# Designing a minibinder against an Oxalobacteraceae response regulator

The target is a response regulator transcription factor from Oxalobacteraceae. The site is near its N-terminus and spans a helix and several neighbouring loops, with hydrophobic side chains in the middle and charged ones around the rim. The binder is a 63-residue helical miniprotein. All structures and binding outcomes here come from a prediction model, and none has been measured in an assay.

Target sequence: MTTSPAPRARILIVDDSPFEQRLLADLLAERDYLISSAYNGRQGYEVAASAHPDLILLDVRMPYMDGYAACRLLKANPDTQDIPVIFVSGADAEEERVFGLSVGAVDFVTKPFSGPELAARIQVHLSLMRRAAAPAPAGRNDDAEPDMVLVNAARRLIDEDLANVPSLDEIAERVGTYREKLSLLFRERMGTTVFAYIRDQRLERGARLLRDTDIDVQGIALMVGFNNAGNFATAFRERVGVPPSAYRKASLDGNSH

Starting binder: DEDYIELMKLYERFKRAIREGDEEEIEELQKILRRKRDNNPKFRDLFEILEEELKKYLRERRR

Predicted starting complex, target first:
Amino acid sequence: MTTSPAPRARILIVDDSPFEQRLLADLLAERDYLISSAYNGRQGYEVAASAHPDLILLDVRMPYMDGYAACRLLKANPDTQDIPVIFVSGADAEEERVFGLSVGAVDFVTKPFSGPELAARIQVHLSLMRRAAAPAPAGRNDDAEPDMVLVNAARRLIDEDLANVPSLDEIAERVGTYREKLSLLFRERMGTTVFAYIRDQRLERGARLLRDTDIDVQGIALMVGFNNAGNFATAFRERVGVPPSAYRKASLDGNSH
Amino acid sequence: DEDYIELMKLYERFKRAIREGDEEEIEELQKILRRKRDNNPKFRDLFEILEEELKKYLRERRR
């Protein structure tokens, strides 16, 4: 090996069950890890932001802030977004596997599993982080602020599937806050409402599809979450100043004013 | 390591039985847990933690 011995990897276990906390720690005891604990999603996020663990084992089902909400906060905070997250889930949570990866986790393990299996998954993701040894994105102080982390978590959730954006209440719940706070934060930090943000993102995605693809306007409208081509075209003209078909033609001809 | 897998399965069974209100399964699982604790002294601490967690949960549900 051409490198010095690696320091002990720091593993944070986020799980509201004292039994599961002890069980996971015991499964990993024969490895040279530094184990720390958090007993709910909020605490897990706060510990990660202050202690900067090398990897997080995150239980999905916890009261108040579930594992998905905690993961969204972790991935929306520049100071923690590069920490690999492995969800730990019960056998009954099969549909949550795909969803967990869509919120930014690197892996998802279903109970039951062995200690060697868990350790192997941890080592894979620790090794991938070393190979990807690009500097962590510099934390911007304004982007690491708690209120800005909530806004950015909501933006990521919205951008995941513009065609099927959840209600504002559900968005707020999934990022660990409530509707009125999320609305206020969007106005204060983004200068817009959540609904206006969604509309703007749909129109921006639509403009890219108009430039970059041959998909017809009706197809684009549905792909970005409008009910039909008419509604898309009206909103597009209001925002961009020209209808979608004219925008596409101008983009292909390279003519702009 | 096989013992940890059995503990995980037992805990998932308890959580499911509690969630579904299956009192016969809860009673059966409590008997299984006690027997396994008596037969596995190396895991005594884990079984005691599990027993306390389940007692706390059952008290809170019955309020």

Initially, the binder's helix 1 runs past target Asp26, Leu27, Leu23 and Glu20 and along the target loop from Lys111 to Ser114. Its helix 3 faces target Ser17, Pro18 and Arg22, and both helices touch target Phe19. Every mutation is in the binder, and each variant is built on and compared with the incumbent, the best design so far.

## The binder face along helices 1 and 3

I check D1I/Y4R/L7R/L50M in silico, and it looks like a major downgrade. The model cannot place this variant reliably, so only the old contacts offer clues. Binder Asp1 hydrogen-bonds to the backbone of target Gly115, Tyr4 lies against target Asp26 and Leu27, and Leu7 and Leu50 sit by target Phe19. Two arginines on this greasy surface may be costly, but no single mutation can be blamed.

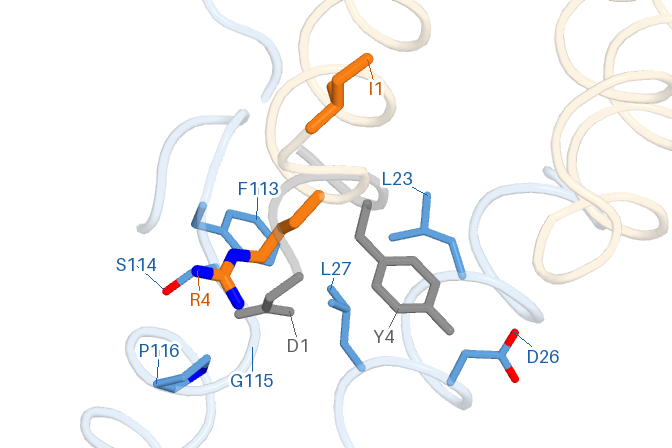
Y4R and D1I, laid onto the earlier pose near target Asp26, Leu27 and Ser114, with old side chains gray, new ones orange and target residues blue. In every panel, a dashed line is a polar contact in that particular model; the text counts only contacts that most of the models share.

K9R/K15L/L46W/L50R appears severely detrimental to predicted binding, again without a dependable pose. In the incumbent, Lys9 touches target Pro112, Lys15 pairs with target Glu20, and Leu46 nestles among target Phe19, Arg22 and Leu23. Losing that ion pair, crowding position 46 or putting a charge against Phe19 at position 50 could each contribute.

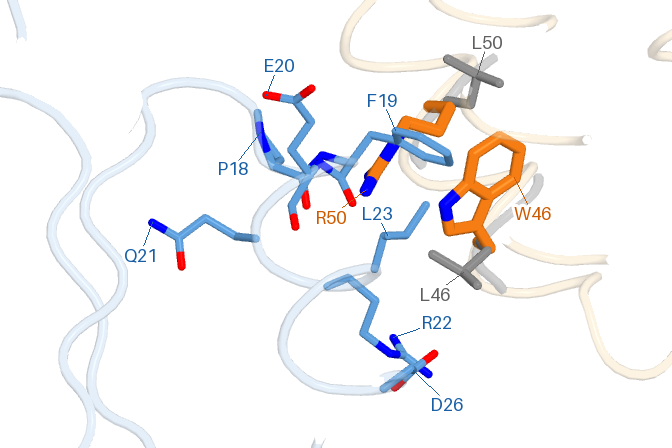
L46W and L50R, laid onto the earlier pose beside target Phe19, Arg22 and Leu23.

From what the model says, L7Y/E12W/R16G/E53R likely diminishes binding sharply, and its docking is uncertain. The mutations remove Glu12, which pairs with target Lys111, and Glu53, which hydrogen-bonds to target Ser17 and the Phe19 backbone. Arginine is a poor substitute for a hydrogen-bond acceptor, and glycine may loosen helix 1, though neither effect is isolated.

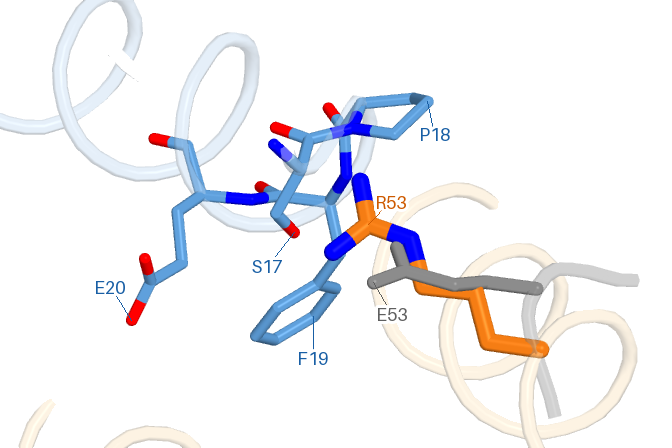
E53R, laid onto the earlier pose next to target Ser17, Pro18 and Phe19.

Checked in silico, L50F looks like an upgrade, and it becomes the incumbent. Both leucine and phenylalanine contact target Phe19, so the likely explanation is that the larger aromatic ring covers it better. Binder Asp45 also settles against target Arg22, already its salt-bridge partner.

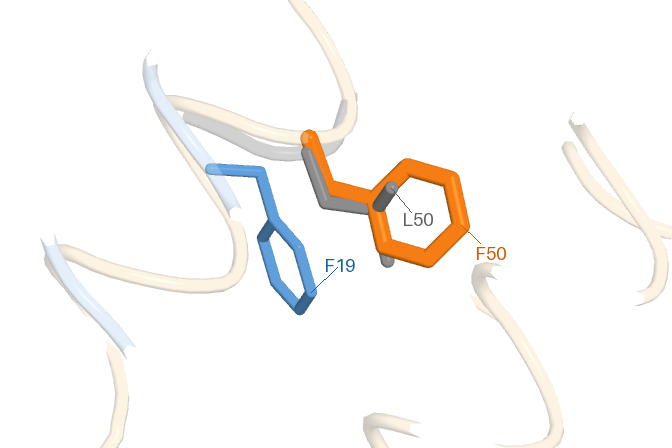
L50F beside target Phe19.

## Helix 1 between the target's helix and loop

M8Q/E12M appears inconsequential for predicted binding, so the incumbent stays. Gln8 keeps methionine's contacts with target Leu23 and Pro112, and replaces packing against Phe113 with a hydrogen bond to its backbone. Met12 gives up the salt bridge to target Lys111 and rests against Lys111 and Pro112, while binder Lys15 loses its bridge to target Glu20. Gains and losses may simply cancel.

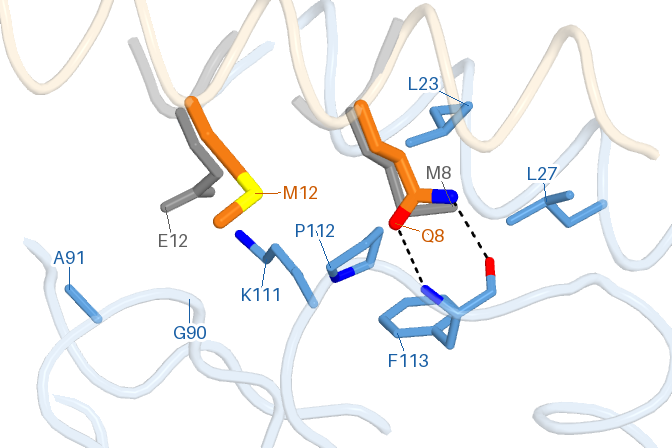
M8Q and E12M with target Leu23, Lys111, Pro112 and Phe113.

According to the model, Y4N likely weakens binding a great deal. Tyrosine lies across target Asp26 and Leu27, whereas asparagine touches Leu23 and Leu27 and no longer reaches Asp26. A small polar amide probably covers these leucines much less well than a ring. As a lone mutation, this is good evidence that Tyr4 matters.

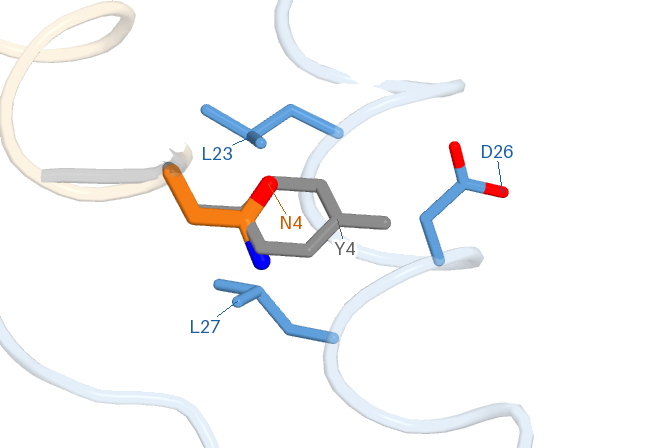
Y4N among target Leu23, Asp26 and Leu27.

An in silico check of M8Q/Y11H suggests an upgrade, and both mutations carry forward. Gln8 again finds the backbone of target Phe113. His11 retains tyrosine's hydrogen bond to target Ser17 and its packing with Phe19 and Glu20, and adds a hydrogen bond to Glu20. A compact ring with two nitrogens plausibly suits this half-polar spot. Since M8Q also appeared in a neutral variant, His11 is the tempting explanation, but it is not tested alone.

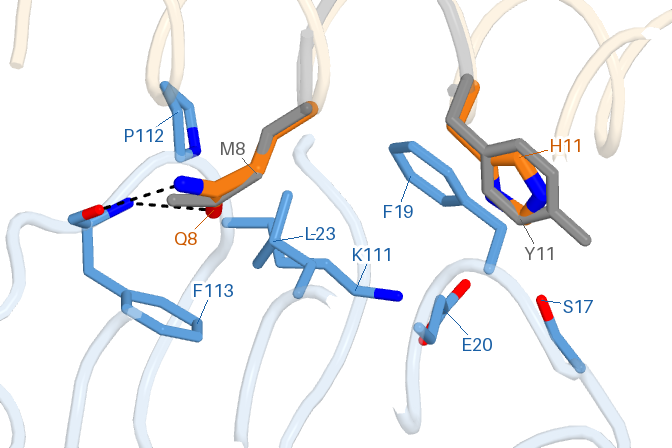
M8Q and Y11H with target Ser17, Phe19, Glu20 and Phe113.

I5V/L7I/K9I/E12V appears detrimental to binding in the model. Val5 keeps target Pro112 but loses Phe113, and Val12 has no lasting target contact where glutamate paired with Lys111. Ile7 and Ile9 retain their predecessors' partners. The hydrogen bond from His11 to target Ser17 and the bridge from Lys15 to target Glu20 also vanish. Shorter reach may be the trouble, and so many beta-branched residues could strain the helix.

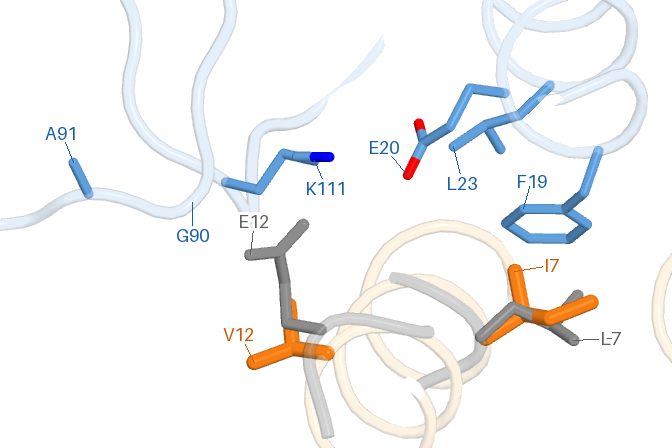
E12V and L7I near target Phe19, Glu20 and Lys111.

## Contacts around the rim

Going by the model, E6I/Q8M/D45I/E52G likely has no real effect on binding, and it is not kept. Met8 trades the backbone hydrogen bond for packing against target Lys111 and Phe113. Ile45 only grazes target Arg22, losing the salt bridge, and positions 6 and 52 stay clear of the target. That bridge seems dispensable, at least in this combination.

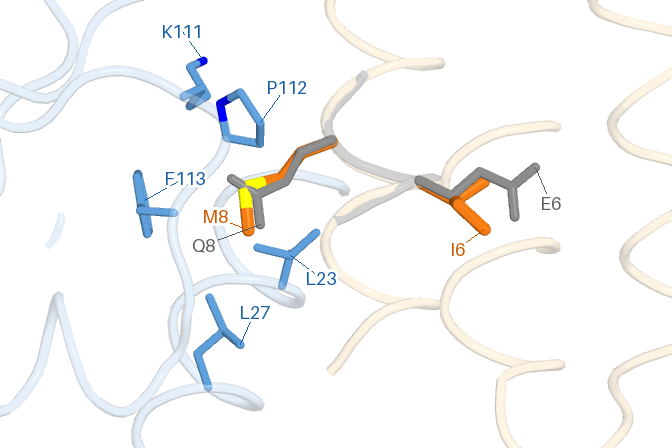
Q8M and E6I, with target Leu23, Pro112 and Phe113.

In silico, Q8R/E12D/D45N/E53Q looks like a steep downgrade, with no trustworthy placement of the binder. Most of these swaps seem mild, yet together they shorten the acid facing target Lys111 and neutralize those facing target Arg22 and Ser17. Arg8 also brings a charge to the spot between target Leu23 and Pro112. Their shares of the damage cannot be separated.

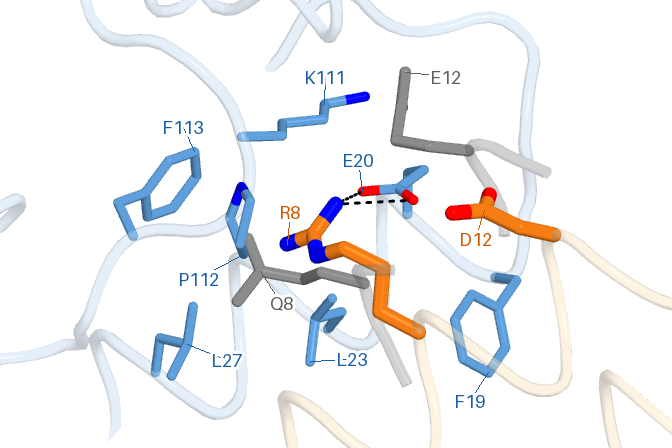
Q8R and E12D near target Glu20, Leu23, Lys111 and Pro112.

I18A/E28R appears to make no difference to predicted binding, and the incumbent stands. Neither position, in helix 1 and helix 2 respectively, holds a contact with the target before or after, which fits the result.

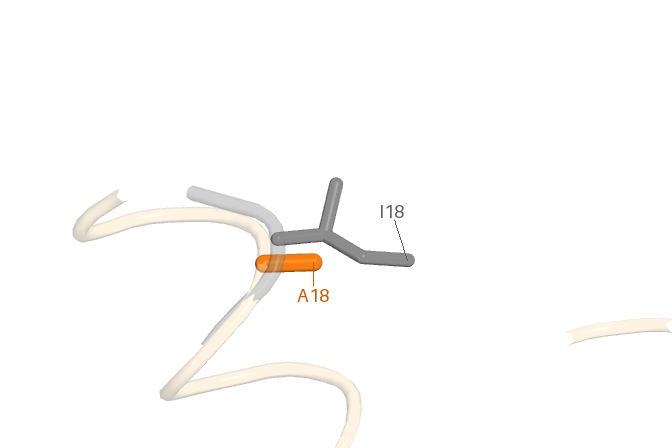
I18A, with no target residue close enough to be drawn.

## Around target Phe19 and Lys111

The model indicates that L7A/F50E likely reduces binding drastically. Both original residues lie against target Phe19. Ala7 hardly reaches it, and Glu50 still touches it but offers a carboxylate in place of a ring. I read this as lost hydrophobic cover, although binder Arg19 also loses its salt bridge to target Asp92.

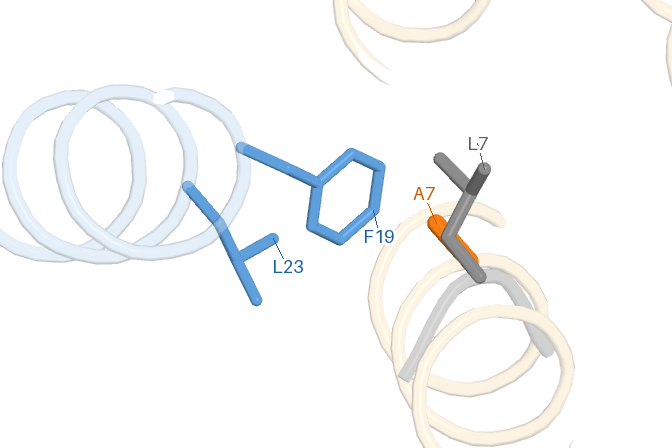
L7A near target Phe19 and Leu23.

Run in silico, I49W/F50R looks like a large step down. Ile49 spans target Pro18, Phe19 and Arg22, but tryptophan keeps only Pro18, and Arg50 merely brushes Ser17 and Phe19. Binder Leu46 loses target Leu23, Glu53 its hydrogen bond to target Ser17, and Lys15 its bridge to target Glu20. Bulk and charge together seem to unseat helix 3.

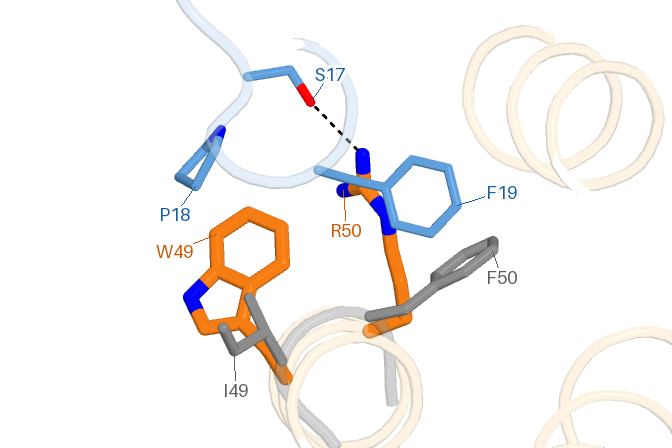
I49W and F50R by target Ser17, Pro18 and Phe19, with the old binder laid onto the new pose.

E12M appears neutral for predicted binding and is not adopted. Methionine lies against target Lys111 and Pro112, giving up the Lys111 salt bridge but also ending glutamate's close approach to the like-charged target Glu20. Binder Lys15 and Arg19 lose their bridges too. Position 12 thus seems able to do without its charge when a long side chain keeps it in contact.

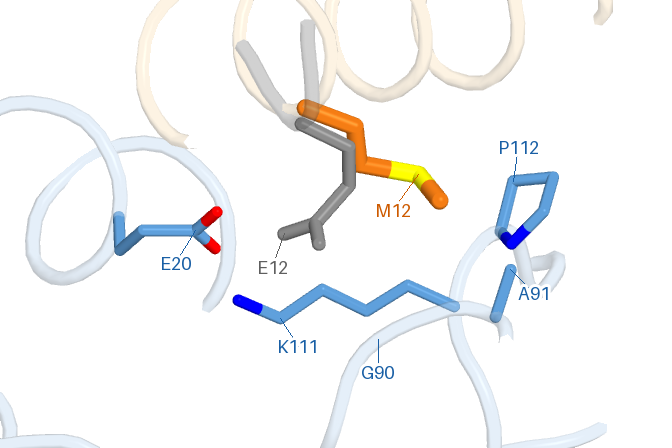
E12M with target Glu20, Lys111 and Pro112.

## Helix 3 against the target's helix

From the model's output, K9R/L46I/F50L/E53P likely cuts binding heavily. Arg9 only skims target Pro112, Ile46 loses target Leu23, and Leu50 undoes the earlier aromatic gain. Pro53 keeps none of glutamate's contacts with target Ser17, Pro18 and the Phe19 backbone, and may distort the helix. A new hydrogen bond from Tyr4 to target Asp26 does not make up for all this.

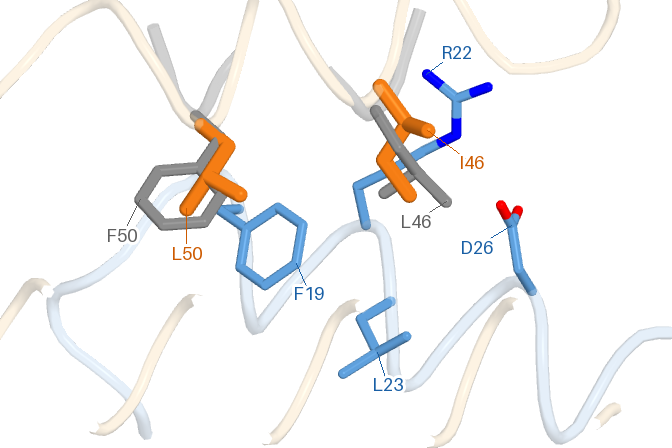
L46I and F50L beside target Phe19, Arg22 and Leu23.

Checked in silico, L7M/D45E/F47Y/I49L looks like an upgrade and takes over as incumbent. Met7 still touches target Phe19, Glu45 still pairs with target Arg22, Leu49 still spans target Pro18, Phe19 and Arg22, and position 47 remains off the interface. His11 actually loses its hydrogen bond to target Ser17, and Glu53 loses some packing. The contacts do not explain the gain, though better helix-forming residues might contribute.

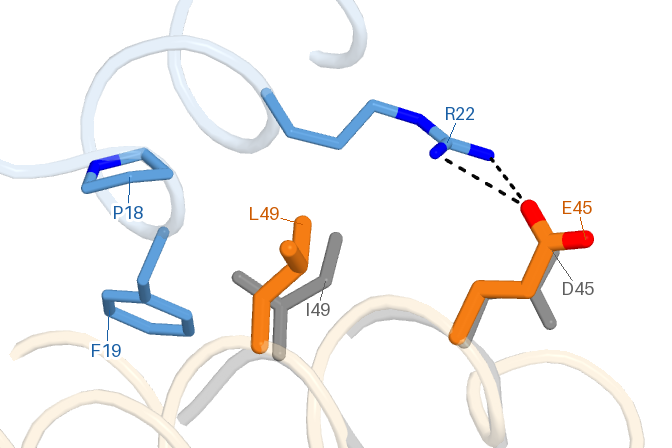
I49L and D45E with target Pro18, Phe19 and Arg22.

## What this target wants from a binder

That last variant is the best overall. It differs from the start by L7M/M8Q/Y11H/D45E/F47Y/I49L/L50F, is predicted to bind far better, and has a confidently modelled interface.

Final binder: DEDYIEMQKLHERFKRAIREGDEEEIEELQKILRRKRDNNPKFRELYELFEEELKKYLRERRR

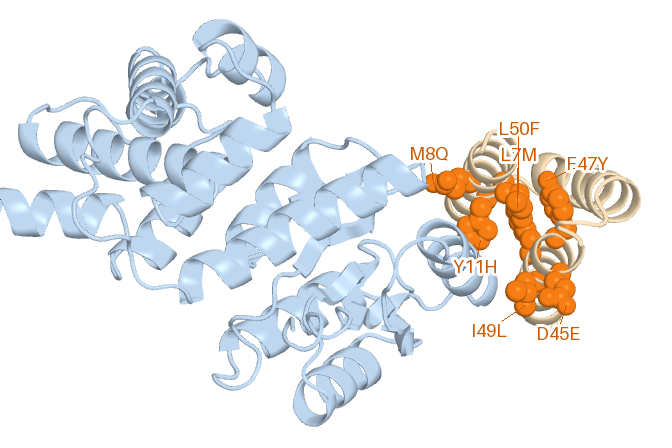
The final complex, with the target pale blue, the binder pale orange and side chains that differ from the start as orange spheres.

The predictions favor hydrophobic cover around target Phe19, supplied by binder Met7, Leu46, Leu49 and Phe50, and a large ring at position 4 over target Leu23, Asp26 and Leu27. Phe50 and Tyr4 have the firmest support because each is tested by a single mutation. Binder Ile5 and Lys9 rest against target Pro112, and position 8 accepts either methionine packing or a glutamine hydrogen bond to the target Phe113 backbone.

At the polar edge, the favored design has His11 and Lys15 engaging target Glu20 and Glu53 hydrogen-bonding to target Ser17. Every variant replacing Glu53 fares badly in the model, though always alongside other mutations. The rim salt bridges seem more negotiable: position 12 takes glutamate or methionine against target Lys111, and an acid at 45 suits target Arg22 without appearing essential.

The predictions argue against a small polar residue at position 4. On evidence from combined mutations, they also disfavor charge at 7, 8 or 50, tryptophan at 46 or 49, short side chains at 7 or 12, and proline at 53.